**Supplementary Note: Substitutions in a nanobody modelled against a DRBM domain-containing protein**

The target was the DRBM domain-containing protein from *Lactarius akahatsu*.

Target sequence (possibly one domain of the full protein): MSCPVDPVRDLNNYLQGHSRGNLTTLLSWETTQQGPPHQVMHYATAKFQGQGIGYGNGLSKGMAKAMATAEALQYLRQMYPN

Starting nanobody, with both chains numbered sequentially: QVQLQESGGGLVQPGGSLRLSCAASGSTFSIARMGWYRQAPGKQRELVAAIYSSGNTLYADSVKGRFTISRDNAKNTVYLQMNSLKPEDTAVYYCTAYVESRPYRYWGQGTQVTVSS

Predicted structure:
């Protein structure tokens, strides 16, 4: 069984590895949920400097956050390639 | 509250080009991100490209250099210019929007792109 992907850890590692560890204080996540209690869909936004850079949804808050964070990591790698 | 209508799909030969359009209507002033996902038969839906309210863009590695996403804010329309198309690009392409004030993801109905000789 493969280990699950941990995009939040990957993002933190990316920032630390590029001498940008202080930028972690500029990251925040907002979550919300919709639907009846037994069929809730969770939504997440990863924000950097207050600006949304990743969006996700899933059957759990963790899944939504992981999806949003994975997009944010791709965004930051593309914007700050070094 | 947001309706998305895709257009521009079709059949094209390998190496050819297509331009997809997605017009957004309804409560569109709060759209934070628009983008394109695609789904090939038997595969999971994958992100192709996104454009953010900042104007910044994001691309899947498989399409970098070949696809360009752009936005016409006056028309609330995003475009996906797809050049150098390959059979692997064959999929249904879905427009999607994320609304900031209601962190909801909206999907269009999809448009078929087929790349075949």
């Amino acid at each position: 069984m493969s280990c699950p992907v941990d995009p939040v850890r990957d993002l933190n590692n990316y920032l630390q590895g590029h001498s940008r560890g202080n930028l972690t204080t500029l990251l925040s996540w907002e979550t919300t949920q919709q639907g009846p209690p037994h069929q809730v869909m969770h939504y997440a936004t990863a924000k950097f400097q207050g600006q949304g850079i990743g969006y996700g949804n899933g059957l759990s808050k963790g899944m939504a956050k992981a999806m949003a964070t994975a997009e944010a990591l791709q965004y930051l790698r593309q914007m700050y390639p070094n | 509250q947001v309706q998305l209508q895709e257009s521009g799909g079709g059949l094209v030969q390998p190496g050819g080009s297509l331009r997809l359009s997605c017009a957004a209507s309804g409560s569109t002033f709060s759209i934070a991100r628009m983008g394109w996902y695609r789904q090939a038969p038997g595969k999971q839906r994958e992100l192709v490209a996104a454009i953010y309210s900042s104007g910044n863009t994001l691309y899947a590695d498989s399409v970098k250099g070949r696809f360009t996403i752009s936005r016409d804010n006056a028309k609330n329309t995003v475009y996906l210019q797809m050049n150098s198309l390959k059979p692997e690009d064959t999929a249904v392409y879905y427009c999607t929007a994320y609304v900031e004030s209601r962190p909801y993801r909206y999907w269009g109905q999809g448009t078929q792109v087929t790349v075949s000789s």

The structures and the binding outcomes reported here were all computed; none was measured.

The first mutant carried two substitutions on the binder, Tyr52Phe in CDR2 and Arg105Asp in CDR3, and its predicted binding was flat against the reference, the starting design. Tyr52 had touched target Ile53, Tyr55 and Tyr75, with side-chain hydrogen bonds to Glu71 and the Ile53 backbone. Phe52 kept the three contacts but lost both hydrogen bonds. Arg105 had bonded to the Tyr55 backbone, whereas Asp105 bonded to Asn57. The retained aromatic ring may have helped offset the losses, though the pair cannot be separated. The reference was unchanged.

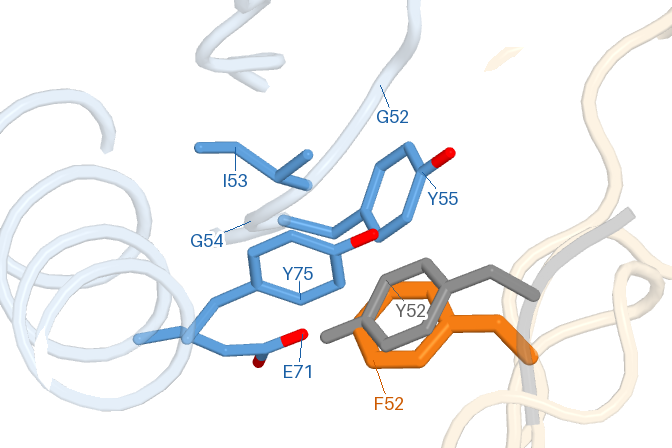
Close-up of Tyr52Phe, with the old side chain gray, the new one orange and target residues, including Ile53, Tyr55, Glu71 and Tyr75, blue. The close-ups each come from a single predicted structure, whose polar contacts are dashed; only those that persist from model to model count as bonds in the text.

The next mutant combined Leu58Phe in CDR2 with Arg105Thr in CDR3. Of the two designs, the reference was the better predicted binder, and it was retained. Leu58 had rested against target Gln74, and Arg105 had bonded to the Tyr55 backbone. Neither new side chain could be placed reliably, so the contacts do not explain the result or show which substitution was responsible.

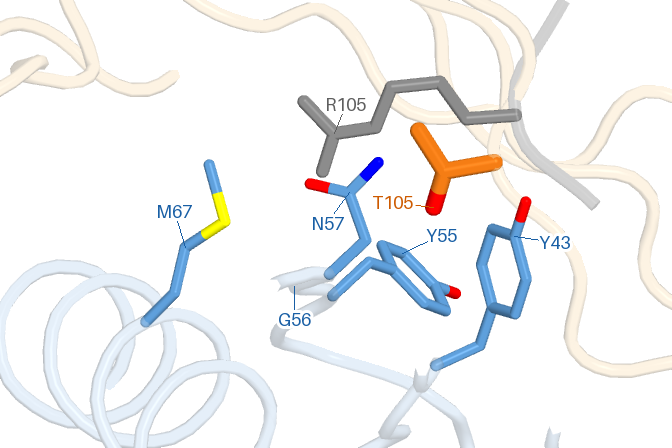
Close-up of Arg105Thr, with target residues Tyr43, Tyr55, Gly56, Asn57 and Met67.

Tyr52Asp, a single substitution in CDR2, was placed below the reference by the predictions and was not kept. Tyr52 had combined contacts to Ile53, Tyr55 and Tyr75 with hydrogen bonds to Glu71 and the Ile53 backbone. The model gave no dependable position for Asp52. A likely problem was charge, since aspartate would have brought a second negative group towards target Glu71.

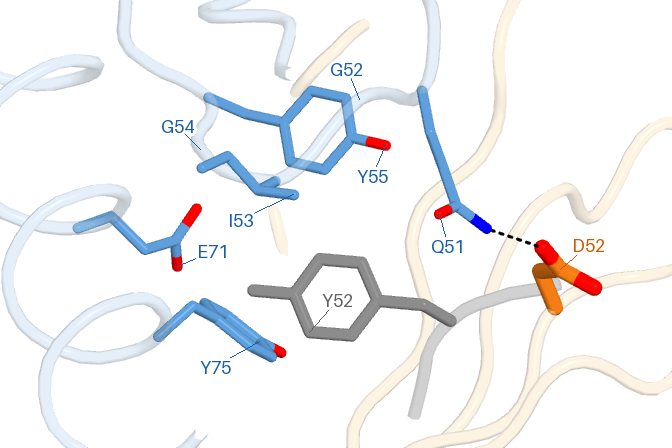
Close-up of Tyr52Asp, with target residues including Ile53, Tyr55, Glu71 and Tyr75.

When Arg33Lys in CDR1 and Tyr52Arg in CDR2 were put into the binder together, predicted affinity for the target fell, and the reference stood. Arg33 had formed a salt bridge with target Glu71 and lain against Tyr55, next to the contacts made by Tyr52. The placement of both replacements was uncertain. Both were positively charged, which should have suited Glu71, so the loss of the aromatic ring at position 52 may have mattered more. The double change leaves this unresolved.

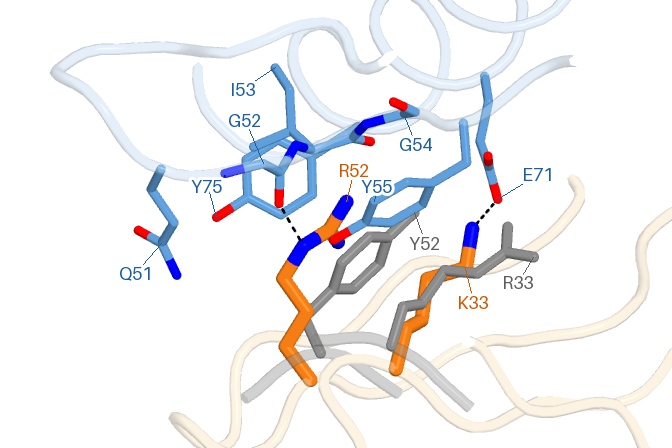
Close-up of Tyr52Arg and Arg33Lys, with target residues including Ile53, Tyr55, Glu71 and Tyr75.

With Leu58Tyr in place in CDR2, the binder plausibly bound the target worse, according to the prediction, and the reference was kept. Leu58 had made a hydrophobic contact with the side chain of target Gln74. No trustworthy pose was obtained for Tyr58. Tyrosine is larger and more polar than leucine, and either property may have fitted this site poorly.

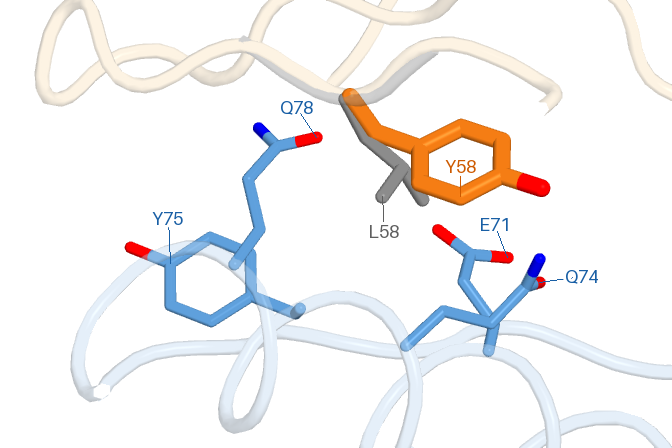
Close-up of Leu58Tyr, laid onto the earlier design's pose, with target residues Glu71, Gln74, Tyr75 and Gln78.

Thr57Leu and Leu58Asp, neighbouring substitutions in CDR2, were then tested together on the binder, and predicted binding was down against the reference, which remained in use. The backbone of Thr57 had hydrogen-bonded to target Gln78, while Leu58 had touched Gln74. The modelled positions of both new residues were unreliable. Replacing a hydrophobic side chain with a charged one at position 58 may have contributed, but the effect of Thr57Leu was not isolated.

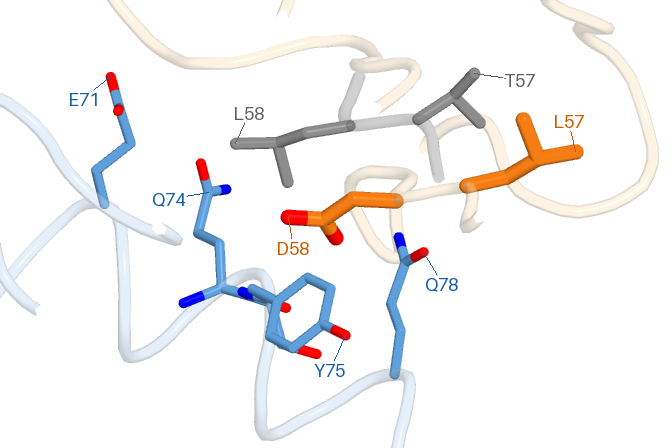
Close-up of Leu58Asp and Thr57Leu, with target residues Glu71, Gln74, Tyr75 and Gln78.

Tyr98Gly removed a large aromatic side chain from CDR3. Of the reference and this mutant, the better predicted binder was the mutant, by a large margin, and it became the new reference. Tyr98 had lain against target Tyr43 and Tyr55; Gly98 only grazed Tyr55. Elsewhere, binder Pro103 gained contacts with Glu30, Thr31 and Ala44, while Tyr52 lost its contact with Tyr55. The smaller residue may have made room for Pro103 to settle against the target.

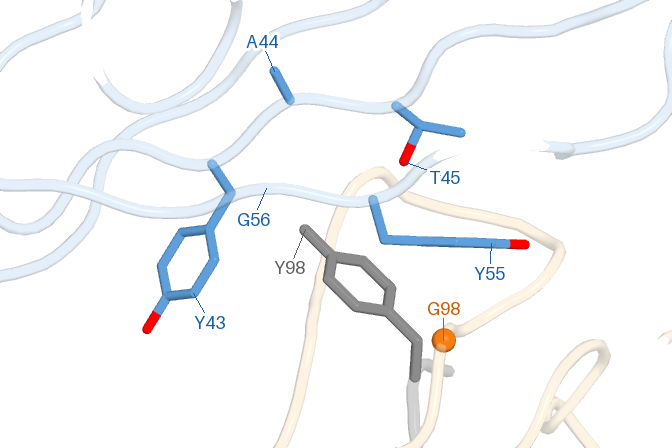
Close-up of Tyr98Gly, with target residues Tyr43, Ala44, Thr45, Tyr55 and Gly56.

Arg105Thr was tried again, now alone and alongside Gly98, and the predictions placed it above the reference. It was carried forward. In this background Arg105 had formed a salt bridge with target Glu71, bonded to the Tyr55 backbone and touched Tyr55 and Gly56. Thr105 made only slight contact with Tyr43, Tyr55 and Gly56, although framework residue Leu47 gained a contact with Glu71. The listed contacts do not readily account for the improvement.

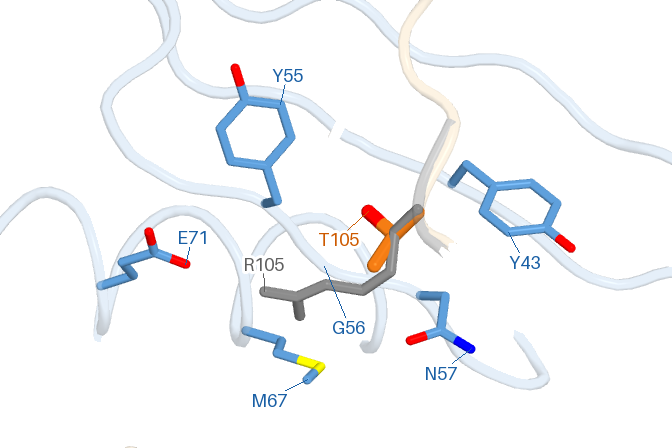
Close-up of Arg105Thr, with target residues Tyr43, Tyr55, Gly56, Asn57, Met67 and Glu71.

When Tyr52Val was put into CDR2, predicted affinity for the target fell far below that of the reference, which was retained. Tyr52 still touched Ile53 and Tyr75 and hydrogen-bonded to Glu71 and the Ile53 backbone. Val52 was not confidently positioned. Valine has neither an aromatic ring nor a hydrogen-bonding group in its side chain, so it could not have replaced this combination.

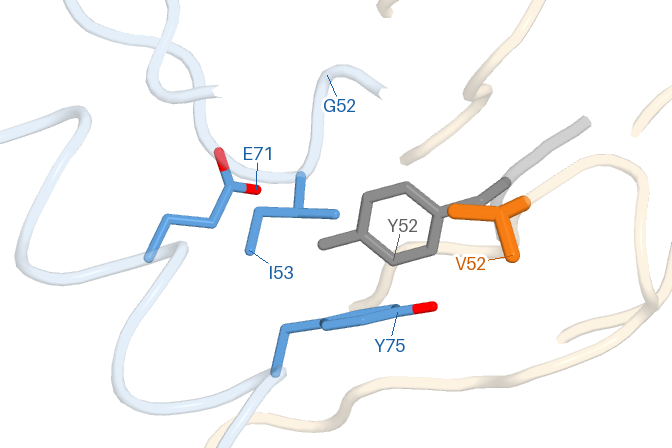
Close-up of Tyr52Val, with target residues Gly52, Ile53, Glu71 and Tyr75.

With Tyr104Ile and Thr105Phe in place, both in CDR3, the binder plausibly bound the target better in the computed comparison, and the pair entered the reference. Tyr104 had contacted target Gln34 and Tyr43 and hydrogen-bonded to Gln34. Ile104 gave up that bond but touched Thr32, Gln34 and Tyr43. Phe105 replaced threonine's slight contacts with fuller ones to Tyr43, Tyr55, Gly56 and Met67. Greater hydrophobic contact is a reasonable explanation, but the gain belongs to the pair.

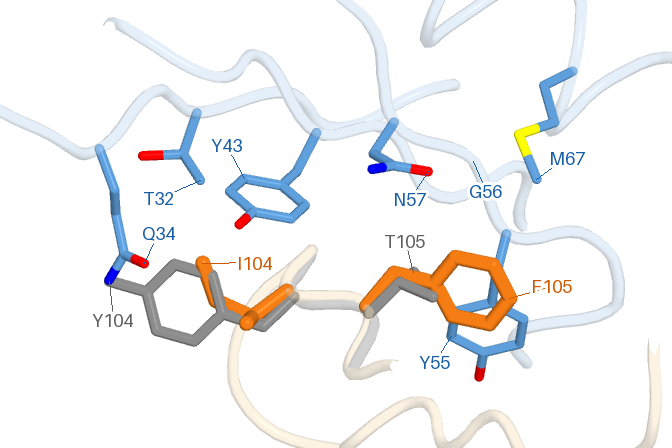
Close-up of Tyr104Ile and Thr105Phe, with target residues including Thr32, Gln34, Tyr43, Tyr55 and Met67.

Ala32Arg in CDR1 was next, and predicted binding was flat against the reference, which did not change. Ala32 had made only marginal contact with target Tyr55. Arg32 instead formed a hydrogen bond with Gln51. The new polar contact may simply have been too minor, or too costly to form, to shift the balance.

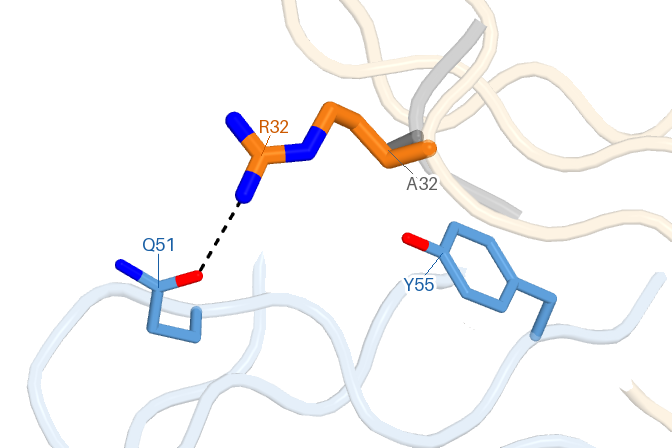
Close-up of Ala32Arg, with target residues Gln51 and Tyr55.

Leu58His returned to CDR2. Of the two, the reference was by far the better predicted binder, and it was kept. Leu58 now lay against target Gln74, Tyr75 and Gln78, and His58 touched the same three residues. The only listed loss was the contact between binder Ile104 and Thr32. Histidine's greater polarity may have suited the site less well, but the contacts alone do not explain so large a drop.

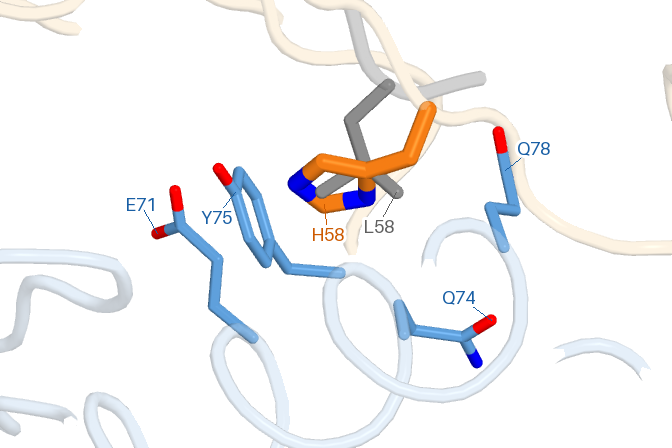
Close-up of Leu58His, with target residues Glu71, Gln74, Tyr75 and Gln78.

Tyr52Met, again in CDR2, was placed below the reference by the predictions and was not adopted. Tyr52 had touched Ile53 and Tyr75 and hydrogen-bonded to Glu71. Met52 kept the two contacts but lost the bond, and Leu47 lost its contact with Glu71. Asn56 gained contact with Tyr75, and the Val99 backbone bonded to Tyr55. Methionine is hydrophobic but not aromatic and cannot replace tyrosine's hydroxyl, which may explain the decline.

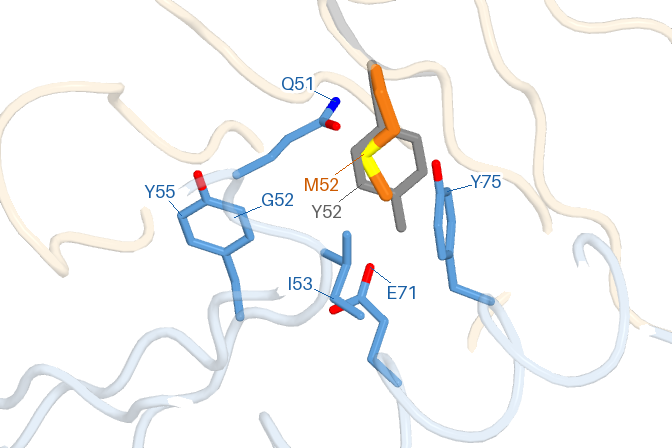
Close-up of Tyr52Met, with target residues including Ile53, Tyr55, Glu71 and Tyr75.

When Phe105Trp was put into CDR3, predicted affinity for the target fell sharply, and the reference stayed. Phe105 had contacted Tyr43, Tyr55, Gly56 and Met67. Trp105 kept all four, added Asn57 and bonded to the Gly56 backbone. However, Pro103 lost its contact with Ala44, and framework residue Trp107 lost both its contact and its hydrogen bond with Asn57. The larger side chain may have gained its contacts at its neighbours' expense.

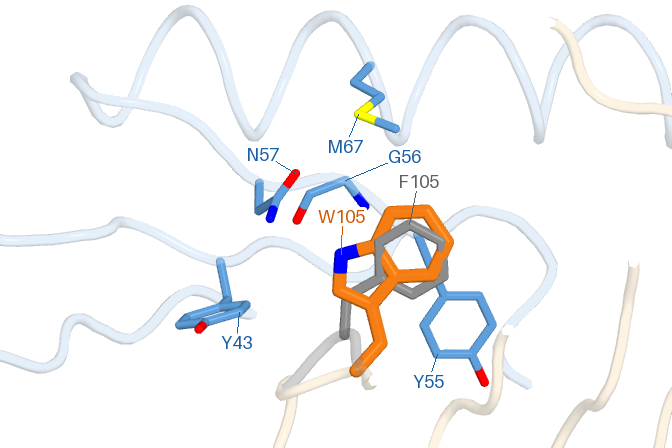
Close-up of Phe105Trp, with target residues Tyr43, Tyr55, Gly56, Asn57 and Met67.

With Arg33His in CDR1 and Tyr52Lys in CDR2, the binder plausibly bound the target far worse by prediction, and the reference was retained. Arg33 had touched Tyr55 and formed a salt bridge with Glu71; Tyr52 had contacted Ile53 and Tyr75 and hydrogen-bonded to Glu71. Neither replacement had a well-defined modelled position. Lysine could offer positive charge to Glu71 but no aromatic ring, a possible weakness, although the two substitutions were not separated.

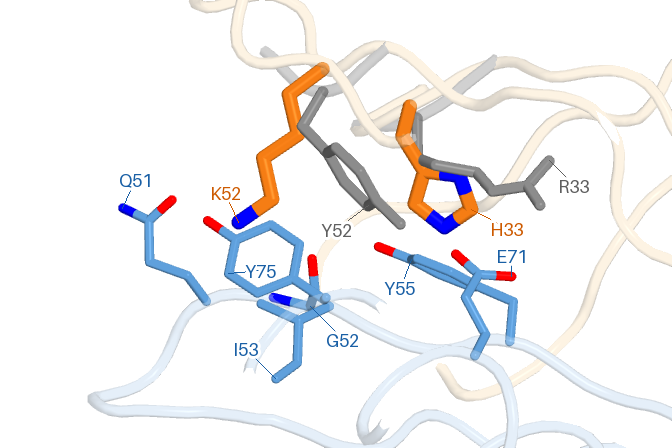
Close-up of Tyr52Lys and Arg33His, laid onto the earlier design's pose, with target residues including Ile53, Tyr55, Glu71 and Tyr75.

Gly98Leu put a side chain back at position 98 in CDR3, and predicted binding was far down against the reference, which was kept. Gly98 had scarcely met target Tyr55, whereas Leu98 lay firmly against it. In exchange, Pro103 lost its contacts with Glu30, Thr31 and Thr32. Added bulk at position 98 may have displaced Pro103.

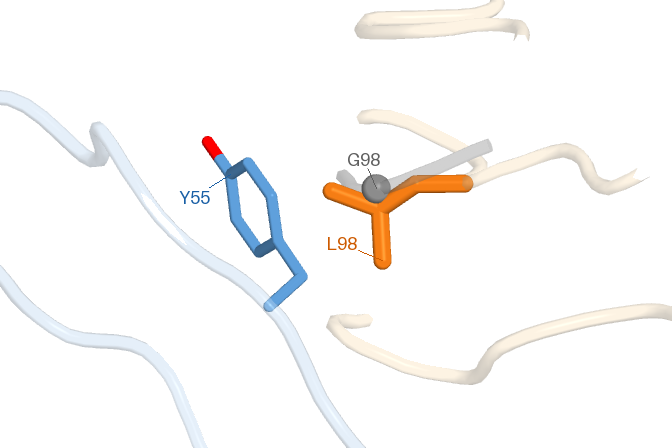
Close-up of Gly98Leu, with target residue Tyr55.

Gly98Arg and Phe105Asp were combined in CDR3. Of this mutant and the reference, the better predicted binder was the reference, which stood. Arg98 touched Tyr55 and hydrogen-bonded to Thr45 and the Ala44 backbone. Asp105 bonded to Asn57 but kept only the Tyr43 contact of the four made by Phe105. Pro103 lost Glu30, Thr31 and Ala44, though its backbone bonded to Thr32; Tyr52 regained Tyr55. The new polar bonds may not have repaid the lost hydrophobic contact, and the two effects remain entangled.

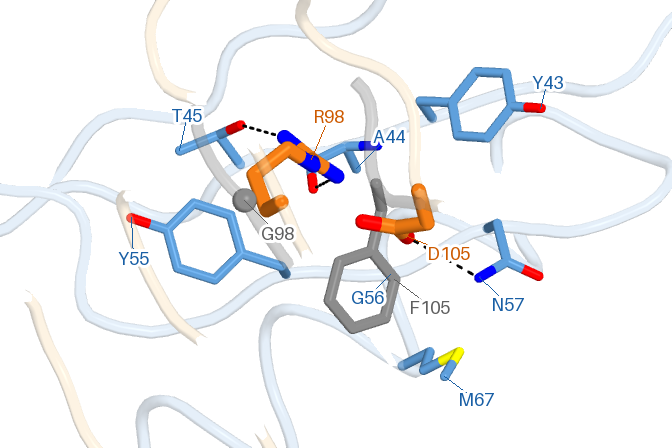
Close-up of Phe105Asp and Gly98Arg, with target residues including Tyr43, Ala44, Thr45, Tyr55 and Asn57.

Ala50Lys in CDR2 was placed far below the reference by the predictions and was not carried forward. Ala50 had only brushed target Glu71. Lys50 formed a salt bridge with it, but Arg33 lost its own. Pro103 gained Tyr43 and lost Thr31, Phe105 gained Asn57, and Trp107 lost its hydrogen bond to Asn57. The lysine probably competed with Arg33 for the same negative charge.

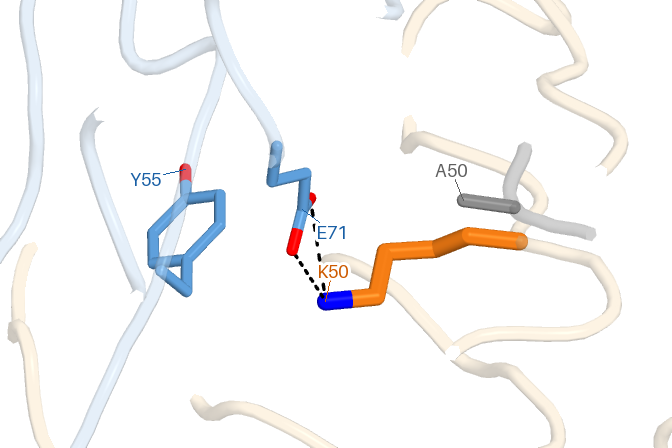
Close-up of Ala50Lys, with target residues Tyr55 and Glu71.

The best design overall therefore carried Tyr98Gly, Tyr104Ile and Arg105Phe relative to the start, and was predicted to bind far better than it.

Best design: QVQLQESGGGLVQPGGSLRLSCAASGSTFSIARMGWYRQAPGKQRELVAAIYSSGNTLYADSVKGRFTISRDNAKNTVYLQMNSLKPEDTAVYYCTAGVESRPIFYWGQGTQVTVSS

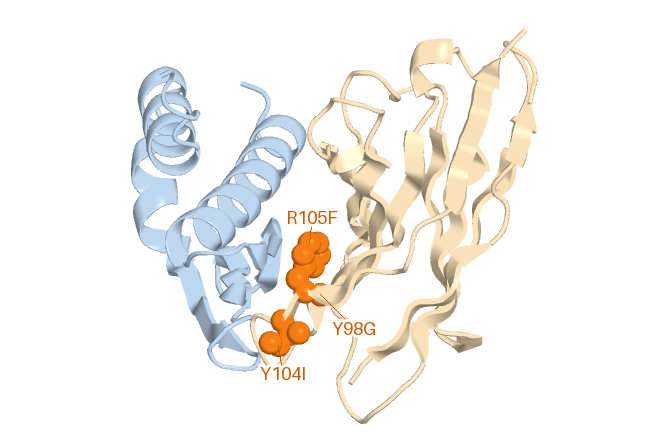
The whole final complex, with the target pale blue, the binder pale orange and the side chains that differ from the start shown as orange spheres.

Taken together, the predictions favored a binder that met two faces of this target: a strand surface including Glu30 to Thr32, Gln34, Tyr43, Ala44 and Ile53 to Asn57, and a helical surface running from Met67 to Met79. At position 52, they favored tyrosine, which touched Ile53 and Tyr75 while bonding to Glu71. Aspartate, valine and methionine were each worse there alone; phenylalanine held level only alongside another change. Arg33 supplied a positive charge for Glu71, and its replacements fared worse only in combination with changes at position 52. A second positive charge at position 50 was unfavorable. At position 58, leucine was favored against Gln74, Tyr75 and Gln78: tyrosine and histidine were worse alone, and phenylalanine and aspartate were worse in pairs. Position 57 contributed a backbone bond to Gln78, but its side-chain preference was not isolated.

In CDR3, the predictions favored glycine at position 98, where tyrosine and leucine were each far inferior in direct comparison, and Pro103 close to the strands. Isoleucine at 104 and phenylalanine at 105 were favored as a pair, offering hydrophobic contact with Tyr43, Tyr55 and Met67. Tryptophan at 105 appeared too large, and aspartate there brought no gain in either combination tested. Arginine at position 32 added a bond without a predicted benefit. The broader lesson is that a new contact was worth little when it disturbed established neighbours, and that a count of contacts did not always account for the predicted outcome.